# Fitting a minibinder to a charged, partly greasy surface

The site on this target, a transcriptional repressor from the Bacteroidota/Chlorobiota group, posed a problem of mixed chemistry. Nonpolar side chains lay among arginines, lysines and acidic residues, so a binder had to cover greasy surface without leaving the neighboring charges short of water or partners.

Target sequence: MKNRIEIRDIISAKGLKVTPQRMRVMEAIYKLNNHPTADNIIEYIRKTDPNIGSGTVYNVLETLVKNDLIKKVKTEKDVMRYDGILENHHHLYCIQCDYIEDYKNEKLDKLLSKFFKENKIDNFNIEEIKLNISGNFIIHKNKDH

Starting minibinder, 63 residues: PPYSPDYEPPTPADKQFMRELFREMLEKGLTEEQALEILKEMGIGDQFESDFLEFRDEWRRRQ

Here is the predicted structure of the unmutated complex.
């Protein structure tokens, strides 16, 4: 988990002014580490800043997304989630509990690469392949945490 | 506009966050000068120098 000094360096490396609000939002995303919604992030921050405005958090999130510091994660629900992990990876999505788990498998990535090398998409350059694998966890993880 | 939503004036919670950050930097071995430079980049408004001196004095009293 990234400490505050590392978070400051990450924001600064993108050429953004480092503000307490930007750091707090980044810290919340890293600490929660569960693909939080904006409401989850606001609730976390309000433990130390009860008066922080929801609008402030939403605008910081948009700034961080725009500058490639975090990513938006869409689910089948109509609520945006956020991810601090920028490396290309896949997601497992549980339809029943709305929980998202990161999934990375080098064998799968190699299989996908081999498939499209042998079955090229006409007039198209693949930049990345991101799977959103929907199903149901056998033992649900979206509980008490 | 000079007051975009994520550039609002610093709050007491912002000051407390910066105080905690200052302490964490010194606990991890940064010098007061290094911590000053980092906080200077984060400073909002005219209170930066007085806040830094306050944080420095608090730290020195704990040593």

All structures and binding effects described here were computed, and none was measured. A script made each candidate from the best design so far. Residues belong to the binder unless they are identified as the target's.

## Candidate 1: A13E/E20N

A13E/E20N altered helix 1, where A13 rested against target D49 and E20 formed a salt bridge with target R4. Predicted binding was greatly reduced, and no reliable complex emerged. Placing a glutamate beside an aspartate and removing a charge pair could each have contributed.

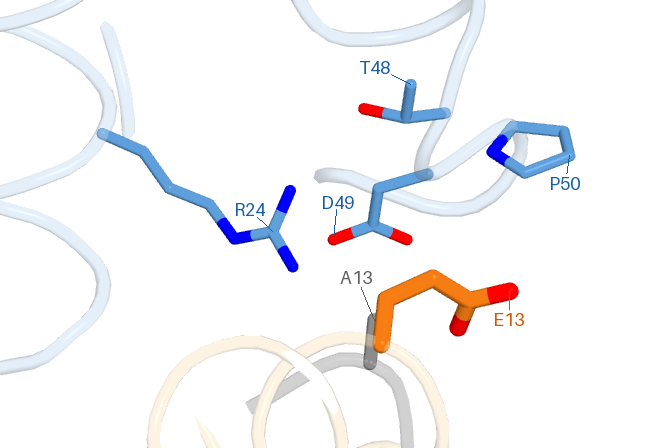
A13E, with the old side chain in gray, the new one in orange, and target R24, T48, D49 and P50 in blue. Throughout, dashed lines are the polar contacts of just the one model drawn; the text follows the consensus of the predictions, so the two can differ.

## Candidate 2: T11M/E20Y/E24Q/G43W

T11M/E20Y/E24Q/G43W replaced both glutamates paired with target R4, along with loop residues T11 and G43, which grazed target D49 and K17, respectively. This was a much poorer predicted binder, with no dependable placement. Losing the acidic partners was a plausible cause, though the bulkier loop residues may also have interfered.

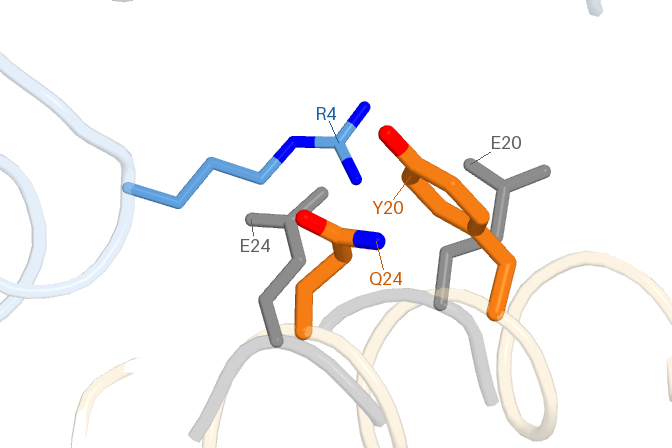
E20Y and E24Q beside target R4, with the variant superimposed on the earlier pose.

## Candidate 3: M18Q

M18Q changed a helix 1 methionine that lay against target P20. Predicted affinity decreased, and the binding geometry became uncertain. Because glutamine is similar in size, the likely difficulty was its polar amide facing a nonpolar proline ring.

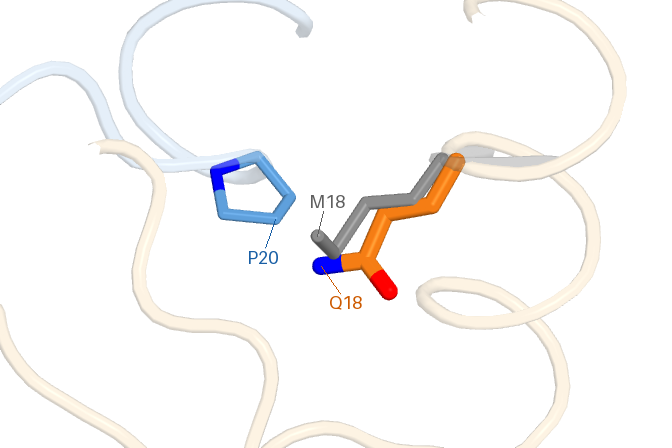
M18Q next to target P20.

## Candidate 4: L21F/K28R

L21F/K28R fell in helix 1, where L21 touched target R4 and M23, and K28 touched target I5. The pair was predicted to be helpful and was carried forward. Both positions kept their contacts, while F21 also reached target I5 and R8, and R28 added target N3. The broad ring probably covered more nonpolar surface, including the arginines' hydrocarbon stems, although either substitution could have supplied the gain.

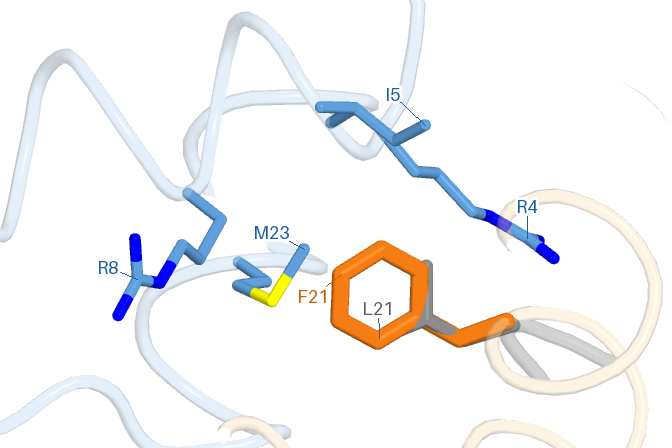
L21F among target R4, I5, R8 and M23.

## Candidate 5: F17R/R28H

F17R/R28H replaced the helix 1 ring nestled among target R4, P20, M23 and R24, and the arginine touching target N3 and I5. Predicted affinity decreased sharply, leaving no trustworthy pose. A positive charge between two target arginines was the likelier problem, but R28H was not tested separately.

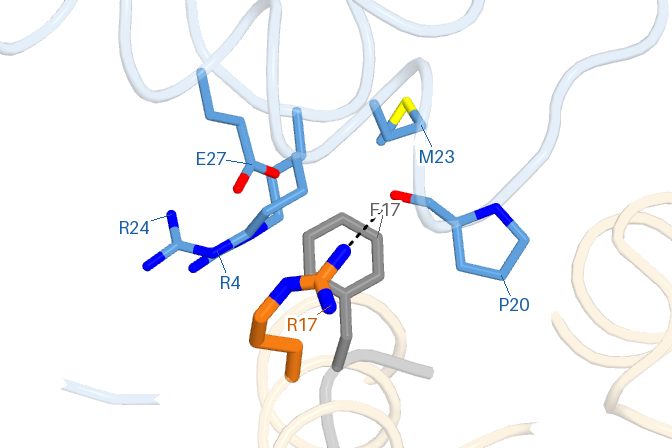
F17R with target R4, P20, M23, R24 and E27.

## Candidate 6: D6E/A13S/F17Y/L53K

Before D6E/A13S/F17Y/L53K, A13 lay against target D49 and F17 sat among target R4, P20, M23 and R24. Loop residue D6 no longer held its initial contacts with target R22 and T63, and L53 in helix 3 had no stable partner. The candidate was a better predicted binder and became the best design so far.

E6 formed a salt bridge with target R22, as did the unchanged E8. S13 hydrogen-bonded to target D49, the backbone of target T48 and, through its own backbone, target R24. Y17 kept the ring contacts and added a hydrogen bond to target E27, while K53 made no lasting contact. The new hydroxyls plausibly satisfied polar groups bordering the greasy patch, though no single substitution could be credited.

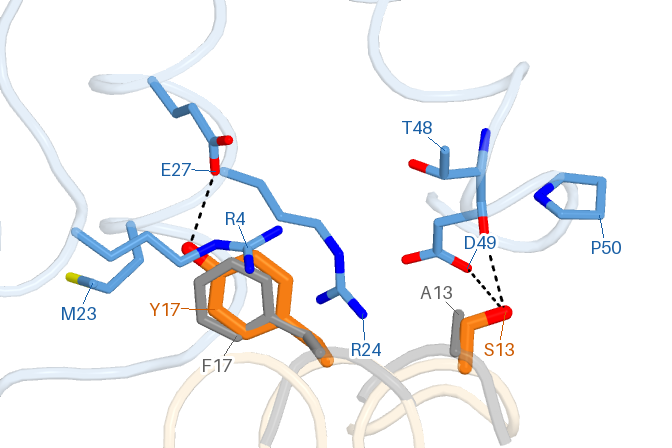
F17Y and A13S with target R4, M23, R24, E27, T48 and D49.

## Candidate 7: E6D/P12E

E6D/P12E shortened the acid paired with target R22 and replaced a loop proline resting on target N51. Predicted binding was reduced. D6 kept the salt bridge, but E12 found no steady partner, and E8 let go of target T19 and R22. The rigid proline may have helped position this loop, although the shorter acid could also have shifted it.

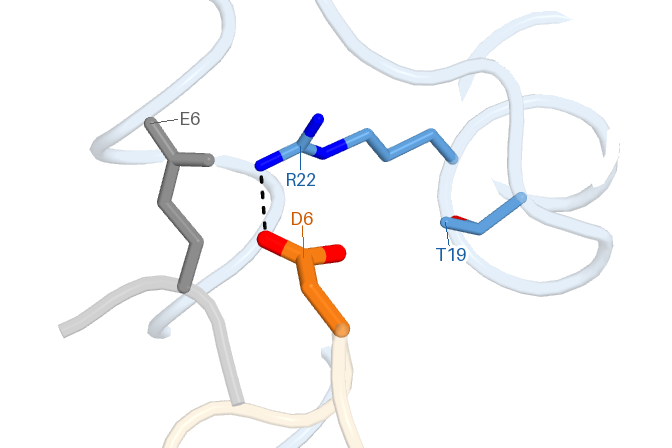
E6D near target T19 and R22, with the old binder superimposed on the new pose.

## Candidate 8: S13A/Y17F/F21L/R28K

S13A/Y17F/F21L/R28K restored the original helix 1. S13 had bonded to target R24, T48 and D49, and Y17 to target E27, while F21 and R28 lay around target I5. The result was a far poorer predicted binder. Both hydroxyls' hydrogen bonds disappeared, L21 fell short of target I5 and R8, and K28 missed target N3. This suggested that these interactions mattered collectively.

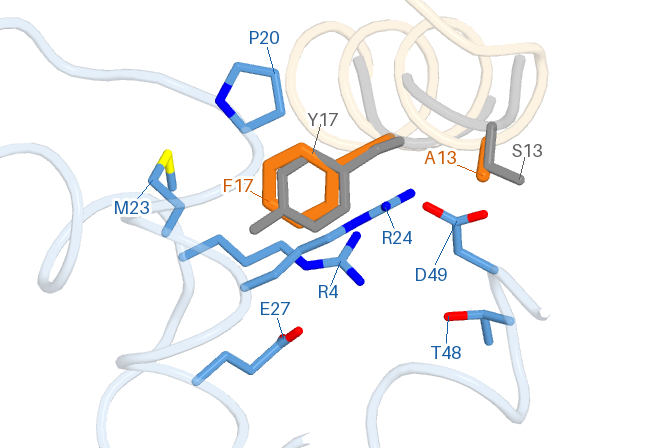
Y17F and S13A with target R4, P20, M23, R24, E27, T48 and D49.

## Candidate 9: F21L/Q34E

F21L/Q34E changed the ring spanning target R4, I5, R8 and M23, and a helix 2 glutamine with no regular contact. Predicted affinity decreased. L21 reached only target R4 and M23, and Y17 lost its hydrogen bond to target E27. Since E34 also lacked a partner, reduced coverage at position 21 was the simpler explanation, though the added charge could not be excluded.

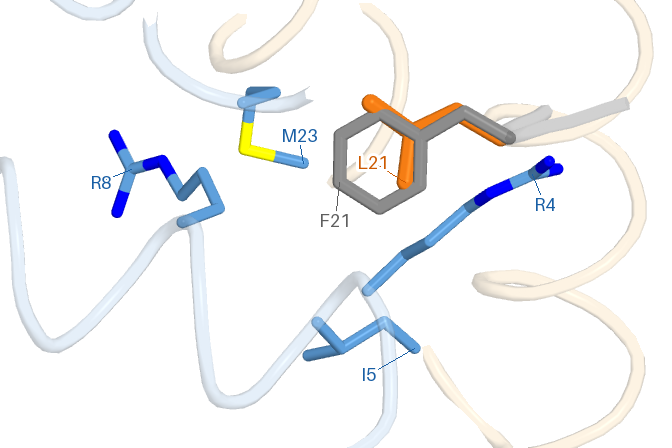
F21L among target R4, I5, R8 and M23.

## Candidate 10: E8Y/I38D

E8Y/I38D replaced a loop glutamate engaging target T19, R22 and V60, and a helix 2 isoleucine lying on target R8. The pair was predicted to be very harmful. Y8 touched target Q21 instead, and neighboring loop contacts were lost. D38 gained a salt bridge with target R8, which apparently could not offset the disturbed loop or the cost of putting a charge in a nonpolar position.

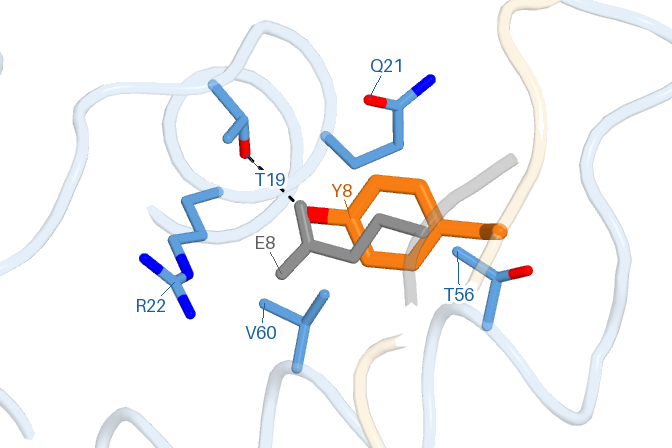
E8Y with target T19, Q21, R22, T56 and V60.

## Candidate 11: S13Y/R28N

S13Y/R28N enlarged the serine bonded to target R24, T48 and D49, and shortened the arginine against target N3 and I5. Predicted binding was strongly reduced. Y13 held none of the serine's contacts, and N28 kept only target I5. Position 13 probably had little room, as alanine and serine both fitted whereas the glutamate and tyrosine candidates fared badly.

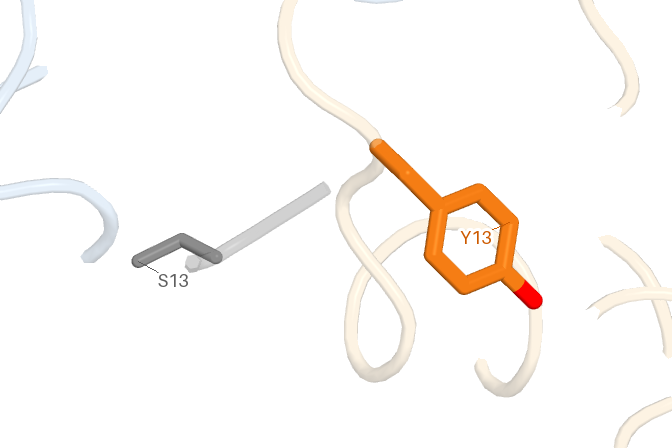
S13Y, with the old binder superimposed on the new pose.

## Candidate 12: E8N/M42I

E8N/M42I neutralized the glutamate paired with target R22 and changed a helix 2 methionine covering target V18 and P20. This candidate was a poorer predicted binder. I42 kept those neighbors and added target T19, but N8 merely brushed target T56, and P9 and T11 lost hydrogen bonds. As in candidate 10, removing the acid may have loosened the loop.

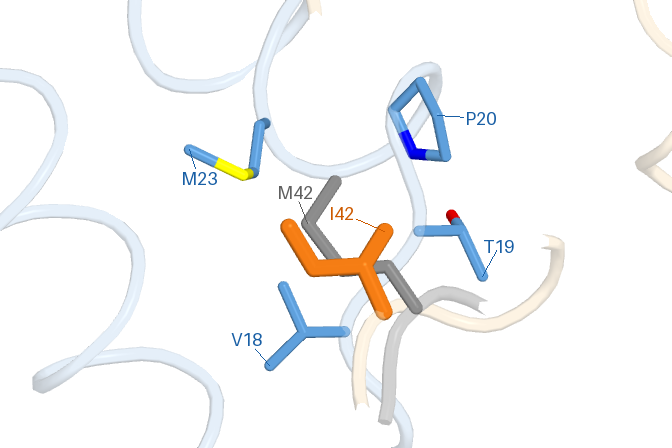
M42I beside target V18, T19, P20 and M23.

## Candidate 13: F21Y/I38M

F21Y/I38M altered two residues that met at target R8, with F21 also touching target R4, I5 and M23. A decrease in predicted affinity followed. Y21 lost target I5 and R8, M38 only skimmed the surface, and E8 lost its salt bridge. A hydroxyl may have suited this spot less well than position 17, where it had an acidic partner, but the flexible methionine could also have been responsible.

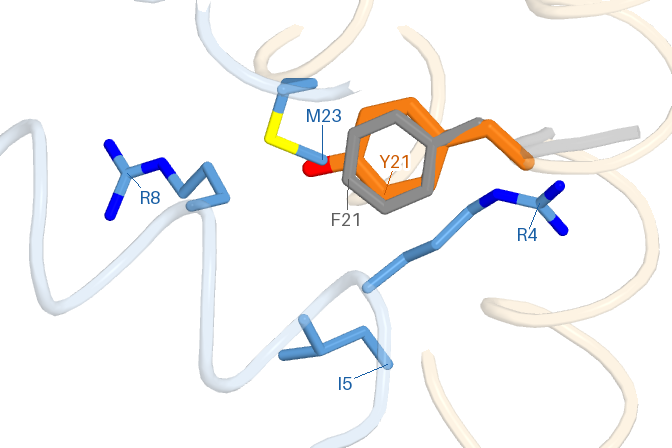
F21Y among target R4, I5, R8 and M23.

## Candidate 14: Y17E/E41R

Y17E/E41R exchanged the central tyrosine, bonded to target E27, for an acid and reversed the helix 2 charge paired with target R8. Predicted binding was severely reduced, and the binder could not be placed reliably. Likely causes were the lost aromatic packing and like-charge repulsion at both positions.

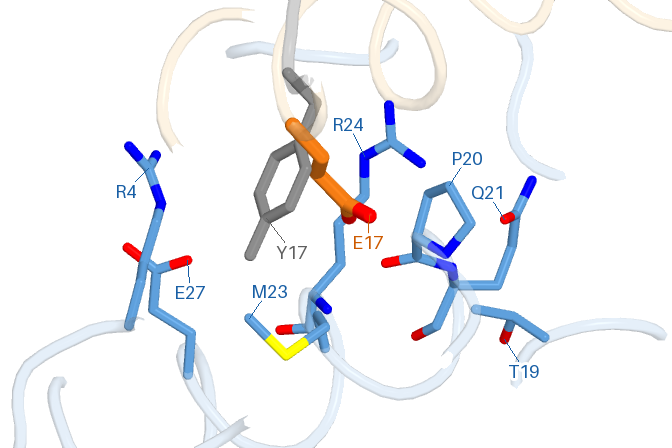
Y17E superimposed on the earlier pose, near target R4, P20, M23, R24 and E27.

## Candidate 15: E49K

E49K reversed a charge in helix 3 that had no persistent contact with the target. The substitution was predicted to be harmful. K49 was equally unengaged, while T11 lost its packing against target D49 and N51. Direct contacts did not explain the result, although a less negative binder might be less attracted to this arginine-rich site.

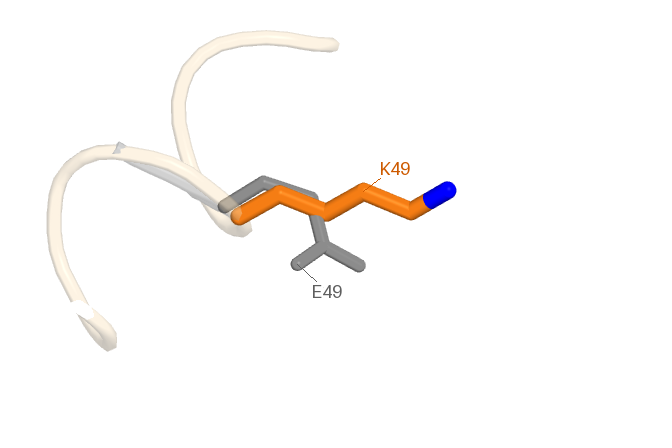
E49K on the binder.

## Candidate 16: E6D/Y17F/F21L/E37Q

E6D/Y17F/F21L/E37Q trimmed the acid paired with target R22, the tyrosine bonded to target E27 and the ring reaching target I5 and R8. E37 in helix 2 had no consistent partner. Predicted affinity decreased. D6 only grazed target R22, F17 lacked the hydrogen bond, L21 retained just target M23, and Q37 remained unengaged. Several losses probably added up.

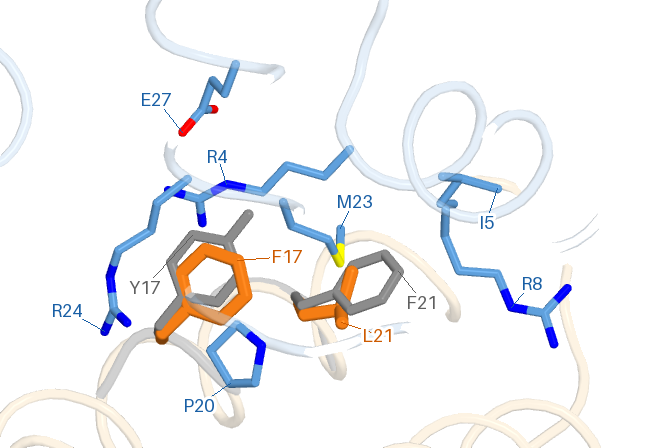
Y17F and F21L with target R4, I5, R8, P20, M23, R24 and E27.

## Candidate 17: G43A

G43A added a methyl group to a loop glycine after helix 2 that had no stable target contact. Predicted binding was improved, and the substitution was kept. The backbone of A43 hydrogen-bonded to target K17. Elsewhere, Y3 settled against target K17 and T19 and the Y7 backbone bonded to target N59, while E8 lost its bond to target T19. Alanine restricts the backbone more than glycine does, so it may have favored a loop shape suited to the target.

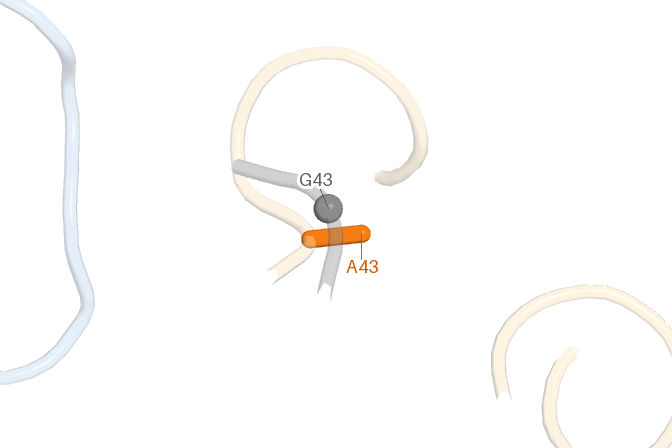
G43A on the binder.

## Candidate 18: D46E

D46E lengthened a loop acid with no regular partner on the target. Predicted binding was essentially unchanged, and the substitution was not adopted. E46 found no partner either, and P9 lost contact with target T56. Keeping the same charge outside the interface presumably altered little.

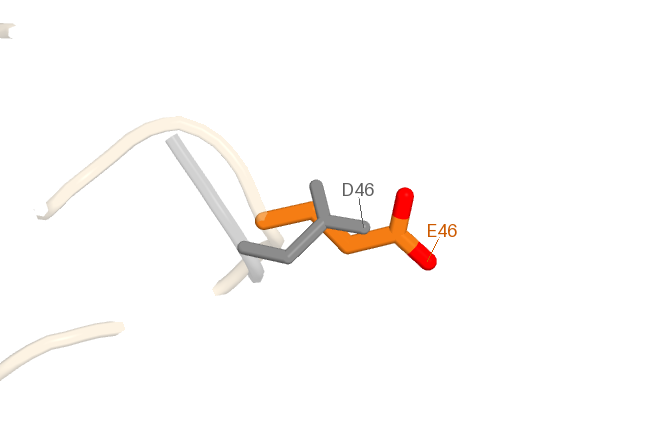
D46E on the binder.

## The resulting design

Candidate 17 was the best overall and a far better predicted binder than the starting design. It carried D6E/A13S/F17Y/L21F/K28R/G43A/L53K.

Final sequence: PPYSPEYEPPTPSDKQYMREFFREMLERGLTEEQALEILKEMAIGDQFESDFKEFRDEWRRRQ

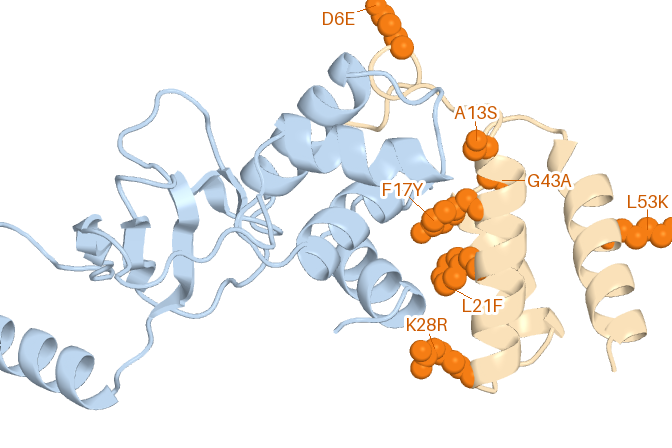
The final complex, with the target in pale blue, the binder in pale orange and the side chains that differ from the start as orange spheres.

## What this target wanted from a binder

The predictions favored an interface centered on helix 1, with two aromatic rings around target M23: tyrosine at 17, whose hydroxyl reached target E27, and phenylalanine at 21, which extended to target I5 and R8. M18, M25, I38 and M42 supplied the surrounding nonpolar contacts, and R28 covered target N3 and I5.

Around that center, the favored designs matched arginines with acids. E20 and E24 paired with target R4, E41 with target R8, E8 with target R22, and D14, which was never varied, with target R24. The predictions also favored a small hydrogen-bonding serine at 13 beside target D49, and alanine over glycine at 43.

They argued against a charge at 17, a large side chain at 13, leucine or tyrosine at 21, polar replacements at 18 or 38, loss of the paired acids, and a positive charge at binder position 49. Of these warnings, only those for M18Q and E49K rested on single substitutions, and the rest were inferred from combinations.